Biochemist: The target is a thioesterase domain-containing protein from Gammaproteobacteria, with this sequence: MKELSVYPVVLKQTVAWGDMDAFGHVNNVQYYRYIESARIAYLMALNIFDQDILTVVASSQCKYLSPVFYPDVLHIGARIEELRNSAFRMHYVLWSETQNQVVATGEAVMVCVDKLTSKKLNIPDTIRQKIIQLEQNVDHSLISH

The starting minibinder is: GYQYEVGIWRAPNGYEALAIVAREEDGELHRIILKDISGKTPEEVDEKASAKARALIARLEAQ

Backbone model:
Amino acid sequence: MKELSVYPVVLKQTVAWGDMDAFGHVNNVQYYRYIESARIAYLMALNIFDQDILTVVASSQCKYLSPVFYPDVLHIGARIEELRNSAFRMHYVLWSETQNQVVATGEAVMVCVDKLTSKKLNIPDTIRQKIIQLEQNVDHSLISH
Amino acid sequence: GYQYEVGIWRAPNGYEALAIVAREEDGELHRIILKDISGKTPEEVDEKASAKARALIARLEAQ
């Protein structure tokens, strides 16, 4: 899966029979759930939830390249493309085992907020350095400032 | 029923992983996170995470 080699966190997601809609394809809403799981894995790799910080989705989009059917296994790469003071933009690639190709891509902008006040917070320096290192482990240069 | 996913990433001394055990109820997805899994290779951490997920699922389905 060459397309995943520059994604530091990869989630292996089984497609469930119940993920399909009445037309026999994975429902479009379900792709966001898969992406959410991959995002959780990325954020857990950072131990960001050990802080008094929440992440809030400011925007999210998905491009559907090929319909997905049960049975299948998706490999979902998650990475940060851009790192800002209080926000970061993530990109996702969904690779299908049965189709041997990328079947969807996603993007989301996340904002760090204080768990108690909901006010925007700067990403802590320790978390910022973990992100930089995690992306460097797969030779991915992110946009930082 | 329950299903699981495995997330894997590189760490300083090998690889780390988590497993997500999930079930949909009334249109909502409920997740249980199994973390603190490490090993020397992606294959090793995948097997460890998968084994933990399968064990948890077996207990939940026996209830």

Structural biologist: All structures and binding effects here are computed predictions that would need confirming by experiment.

Biochemist: In the binder, Arg31 forms a salt bridge with target Glu36, lies against Ile40, and hydrogen-bonds to Ser37 and the Arg33 backbone. Binder Ile33 rests on target Met44. Verdict on R31Q/I33V?

Structural biologist: Strongly detrimental, by prediction. No reliable bound arrangement emerges. Losing arginine's charge and reach may be responsible, but the swaps come together, so their effects can't be separated.

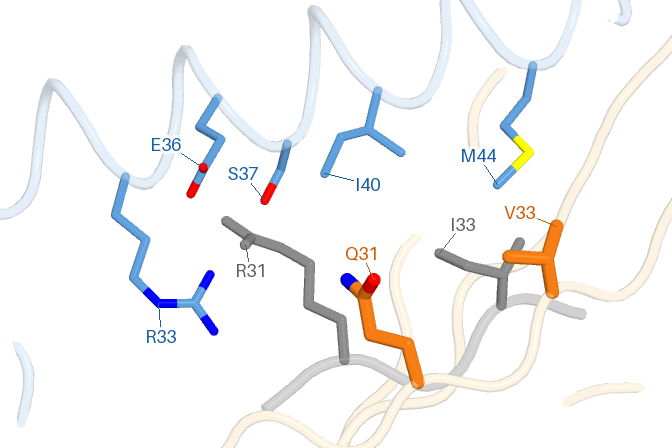
R31Q/I33V beside target Arg33, Glu36, Ser37, Ile40 and Met44, with old side chains gray, new ones orange and target residues blue. Dashes in these pictures mark polar contacts in a single prediction; the text follows the consensus of the predictions, so the two can differ.

Biochemist: Binder Gly7, in the first strand, only grazes target Val10 and Leu11, and Lys48, in the binder's helix, has no steady contact. Would you expect G7A/K48L to destabilise the complex?

Structural biologist: No, it is predicted to be much more stable, and this becomes the running best. Ala7 nestles against target Leu11, and binder Lys35 gains a hydrogen bond to target Asn47. Leu48 makes no lasting contact, so I suspect the new methyl fills a small hydrophobic gap, though this pair can't establish that.

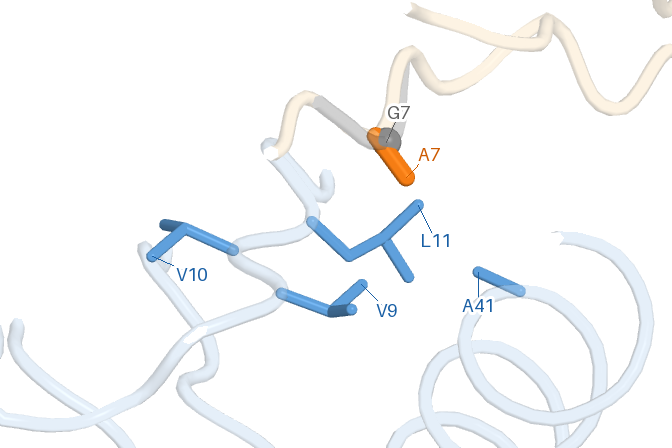
G7A beside target Val9, Val10, Leu11 and Ala41.

Biochemist: Ile20, in the binder's second strand, leans on target Ser37, while Arg31 pairs with target Glu36. Can I20T/R31E be regarded as beneficial?

Structural biologist: No, it is predicted to be highly detrimental, with no trustworthy placement of the binder. Glu31 could repel target Glu36, and threonine offers less hydrophobic surface. Either may contribute.

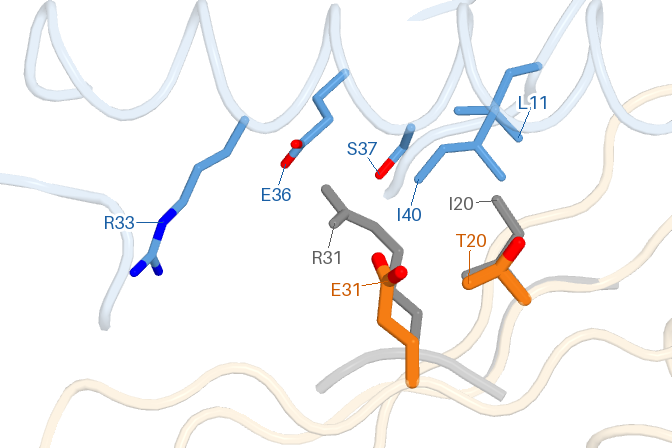
I20T/R31E laid onto the earlier design's pose, with target Leu11, Arg33, Glu36, Ser37 and Ile40.

Biochemist: Binder Glu24 makes a salt bridge with target Arg33, and binder Ile33 touches target Met44. E24Q/I33V: keep or toss?

Structural biologist: Toss; predicted binding worsens greatly. Gln24 hardly reaches target Arg33, while Val33 still meets Met44, and the backbone of binder Arg10 gains a hydrogen bond to target Asn137. The lost charge pair is a plausible cause, but the smaller valine may cost something too.

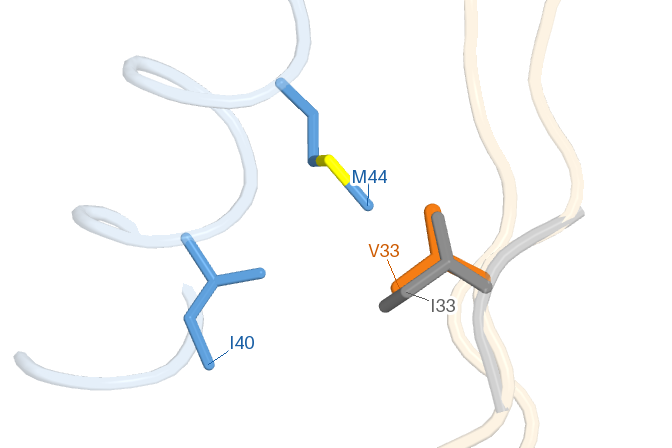
I33V beside target Ile40 and Met44.

Biochemist: Gly27, in a binder loop, hydrogen-bonds through its backbone to target Arg33. Would leaving G27A off the panel mean missing a better binder?

Structural biologist: No, modelled binding declines. That bond disappears, binder Glu24 and Arg31 also lose their links to Arg33, and binder Ile20 loses its packing on Ser37. Binder Glu28 pairs with Arg33 instead. Glycine may allow a loop shape that alanine disfavors.

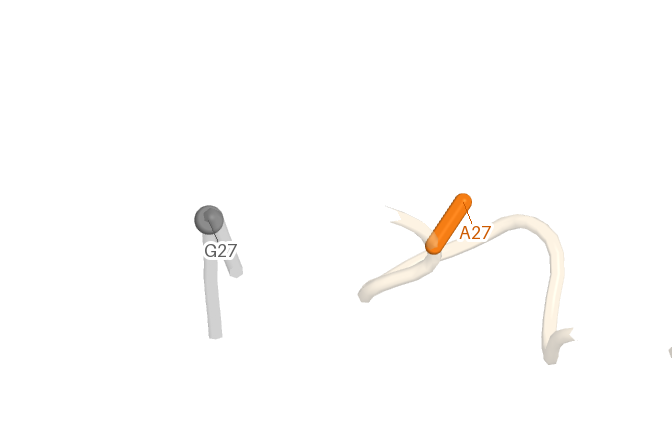
G27A, with the old binder laid onto the new pose and no target residue near enough to draw.

Biochemist: Binder Glu5 lies along target Leu11, Lys12 and Gln13, hydrogen-bonding to Gln13. Will the target be bound less tightly after E5L?

Structural biologist: No, about equally tightly in the prediction, so the running best stands. Leu5 keeps the packing with Leu11 and Gln13 but gives up the hydrogen bond and the Lys12 contact. Hydrophobic burial may roughly repay those losses.

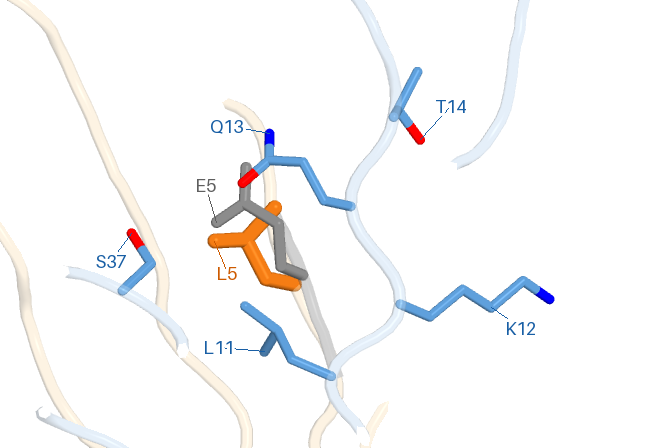
E5L beside target Leu11, Lys12, Gln13, Thr14 and Ser37.

Biochemist: So Glu5 still sits on that target strand, while Arg23, in the binder's second strand, has no steady partner on the target. Verdict on E5L/R23H?

Structural biologist: Predicted beneficial, and both swaps enter the running best. Leu5 again touches target Leu11 and Gln13. Binder Gln3 gains a hydrogen bond to Gln13, and binder Arg10 settles against target Asn137. Since E5L alone is neutral, His23 or the combination seems responsible, but His23 makes no steady contact that would explain it.

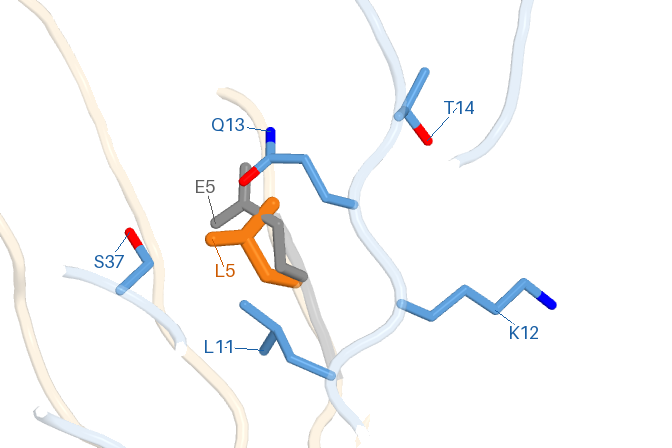
E5L from the paired variant, with target Leu11, Lys12, Gln13, Thr14 and Ser37.

Biochemist: Ala22, also in the binder's second strand, has no persistent target contact. Would you expect A22E to destabilise the complex?

Structural biologist: No, I'd expect stabilisation, and it joins the running best. Glu22 reaches target Ser37 with a hydrogen bond. That apparently outweighs what the binder gives up: Gln3's bond to Gln13, Ile20's packing on Ser37 and Arg31's bond to the Arg33 backbone.

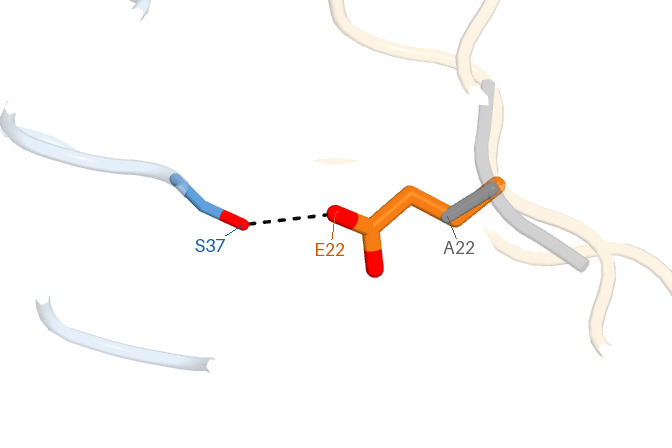
A22E beside target Ser37.

Biochemist: Asp46, in the binder's helix, forms a salt bridge with target Lys12. Can D46G be regarded as beneficial?

Structural biologist: No, it is computed to be detrimental. Gly46 has no side chain to reach the lysine. The missing salt bridge probably matters, and glycine may also loosen the helix.

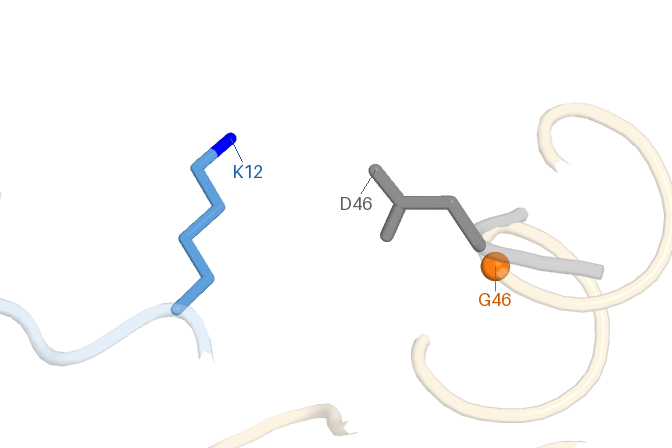
D46G beside target Lys12.

Biochemist: Binder Ile8 pairs backbone to backbone with target Val10, and Ile20 now only brushes target Leu11, Ser37 and Ile40. I8E/I20S: keep or toss?

Structural biologist: Toss; predicted binding falls sharply. Glu8 retains the backbone bond, but Ser20 has no steady contact. The binder also loses Glu22's bond to Ser37, Gly27's bond to Arg33 and Arg31's packing against Glu36, suggesting a poorer fit along the target helix.

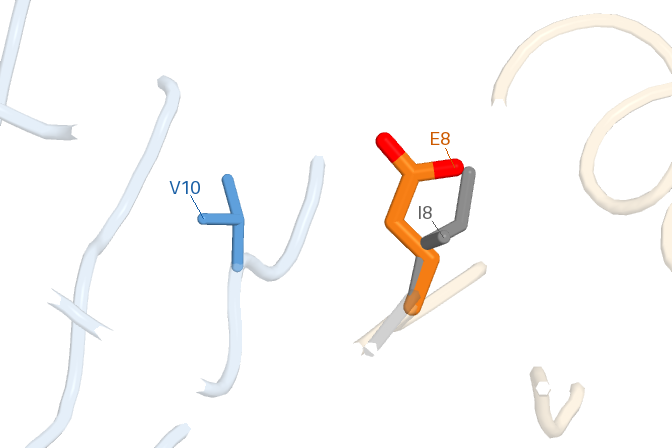
I8E from the paired variant, with target Val10.

Biochemist: Take I8E alone, at that same pairing with target Val10. Would skipping it mean missing a better binder?

Structural biologist: No, it is predicted to bind about the same and isn't carried forward. The backbone bond survives, as it needs no particular side chain, although binder Gly27 loses its bond to Arg33. This points to I20S as the main liability in the pair. Perhaps Ile20's hydrophobic bulk supports the surrounding interface.

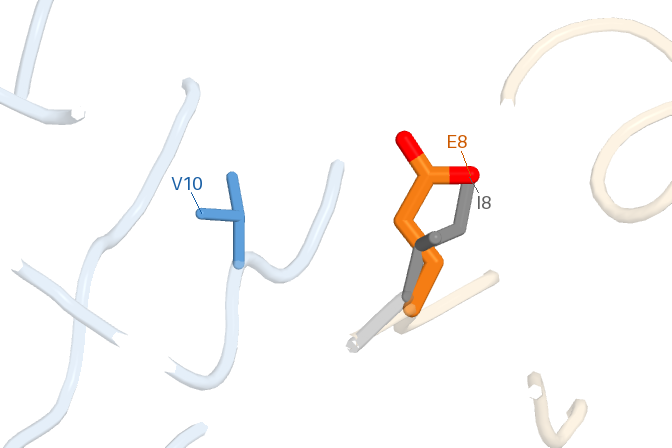
I8E alone beside target Val10.

Biochemist: Back to binder Asp46, the salt-bridge partner of target Lys12. Will the target be bound less tightly after D46L?

Structural biologist: Yes, less tightly in the model. Leu46 only skims Lys12, and binder Glu22, Gly27 and Arg31 each lose a contact with the target helix. Leucine suits helices, yet it fares poorly as glycine does, so the missing negative charge is the likeliest common cause.

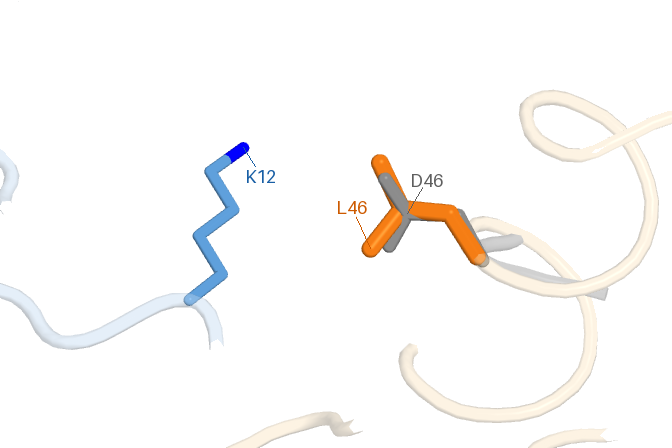
D46L beside target Lys12.

Biochemist: Binder Val6 shares a backbone hydrogen bond with target Lys12. Verdict on V6A?

Structural biologist: Detrimental, the prediction says. Ala6 keeps that bond, so the contacts don't explain the decline. Valine favors strand geometry more than alanine does and may help hold this edge in shape.

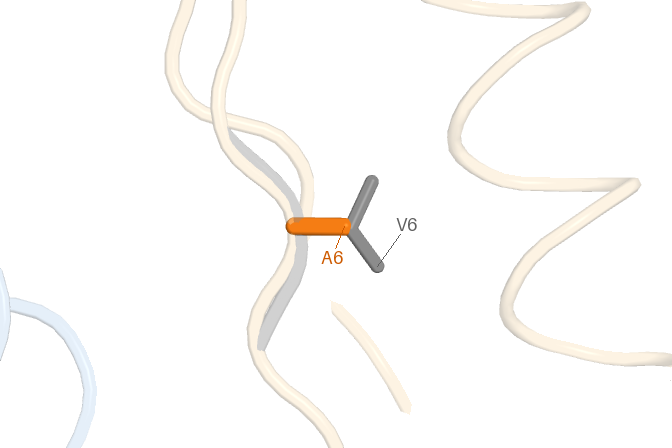
V6A, with no target residue near enough to draw.

Biochemist: Binder Ile8 meets target Val10 through its backbone. Would you expect I8Y to destabilise the complex?

Structural biologist: No, predicted stability stays about the same, and Ile8 remains. Tyr8 keeps the bond and adds packing against Val10. However, binder Gly27 loses its bond to Arg33, and Arg31 loses its Glu36 packing and Ser37 bond. The gain and losses may cancel.

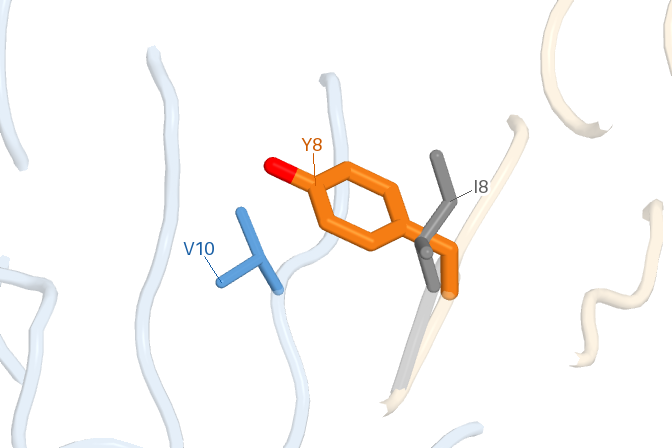
I8Y beside target Val10.

Biochemist: Binder Gln3 lightly touches target Gln13 and Thr14, while Leu5 rests on target Leu11 and Gln13. Can Q3F/L5I be regarded as beneficial?

Structural biologist: No, it is predicted to be very detrimental. Phe3 finds no steady partner, and Ile5 holds only Leu11. Binder Gly27 and Arg31 lose contacts too. Isoleucine's branching near the backbone may fit poorly here, but neither swap can be singled out.

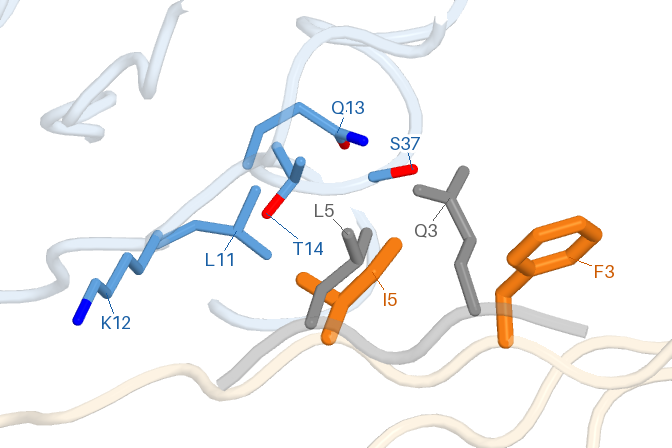
Q3F/L5I beside target Leu11, Lys12, Gln13, Thr14 and Ser37.

Biochemist: Binder Leu18 sits against target Ala41 and Met44, and Arg31 engages target Glu36, Ser37 and Ile40. L18Y/R31N: keep or toss?

Structural biologist: Toss; computed binding is far worse, with no dependable bound structure. Tyrosine might crowd the hydrophobic patch, and asparagine can't form the salt bridge, but this pair doesn't distinguish those explanations.

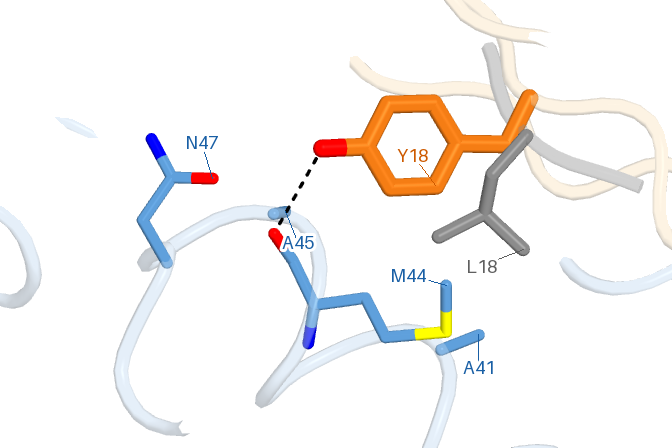
L18Y beside target Ala41, Met44, Ala45 and Asn47.

Biochemist: Consider R31N alone, replacing that arginine at target Glu36, Ser37 and Ile40. Would omitting it mean missing a better binder?

Structural biologist: No, predicted binding drops steeply. Asn31 retains just a glancing contact with Ile40, and binder Gly27 loses its bond to Arg33. Arginine's length and positive charge both seem to suit this site. Because this swap does so much harm alone, L18Y's own effect stays unknown.

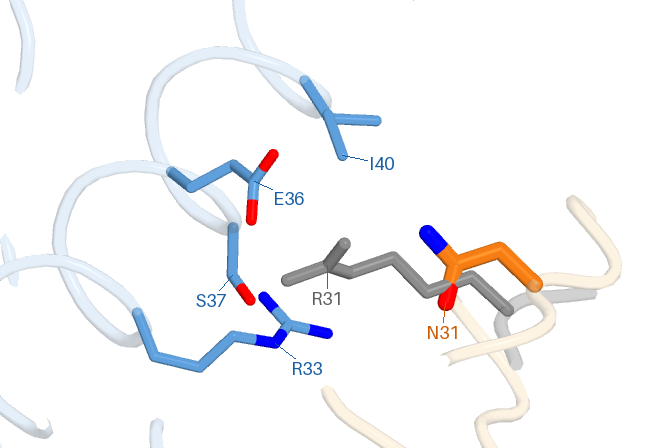
R31N beside target Arg33, Glu36, Ser37 and Ile40.

Biochemist: Binder Ala7 tucks against target Leu11. Will the target be bound less tightly after A7G?

Structural biologist: Yes, far less tightly by prediction. Gly7 scarcely meets Val10 and Leu11, and the bonds from binder Gly27 to Arg33 and Lys35 to Asn47 vanish. With Leu48 still present, this isolates the methyl group and supports G7A as the main source of the earlier gain.

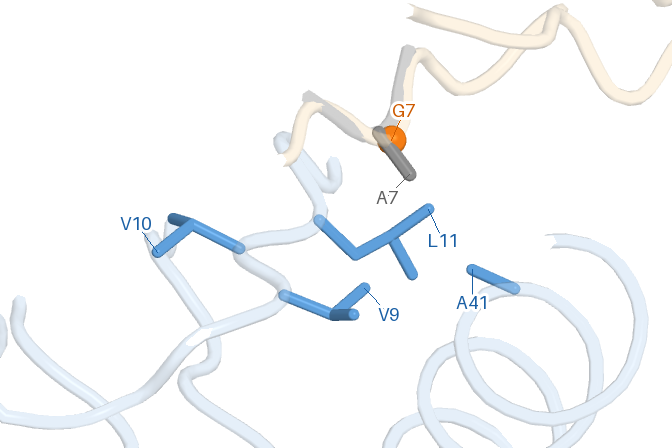
A7G beside target Val9, Val10, Leu11 and Ala41.

Biochemist: Which design comes out best overall?

Structural biologist: The one carrying E5L/G7A/A22E/R23H/K48L. It is predicted to bind far better than the start, with a confidently modelled interface. Its sequence is: GYQYLVAIWRAPNGYEALAIVEHEEDGELHRIILKDISGKTPEEVDELASAKARALIARLEAQ

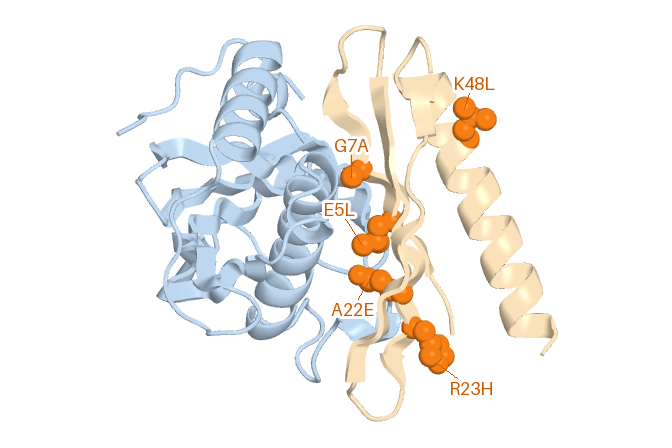
The whole final complex, with the target pale blue, the binder pale orange and side chains that differ from the start as orange spheres.

Biochemist: What does this target want from a binder?

Structural biologist: The predictions favor a strand whose positions 6 and 8 pair with the backbone of target Lys12 and Val10. Valine is preferred to alanine at 6, whereas 8 accepts isoleucine, glutamate or tyrosine. Alanine at 7 supplies an important methyl against target Leu11, and leucine or glutamate fits at 5.

Along the target helix, they favor complementary polar groups: binder Arg31 reaching Glu36, Glu22 bonding to Ser37, and probably Glu24 pairing with Arg33, with glycine in the loop at 27. Binder Asp46 answers the charge on target Lys12, and hydrophobic bulk appears useful at binder position 20.

The model also places binder Trp9 on target Val9, Ala45 and Leu134, and binder Leu18, Ile33 and Lys35 around Met44, with Arg10 bonding to target Asn137. No variant isolates their contributions.

The predictions argue against shortening Arg31 or removing its positive charge, giving up the acid at 46, putting glycine at 7 or alanine at 27, and probably placing a small polar residue at 20.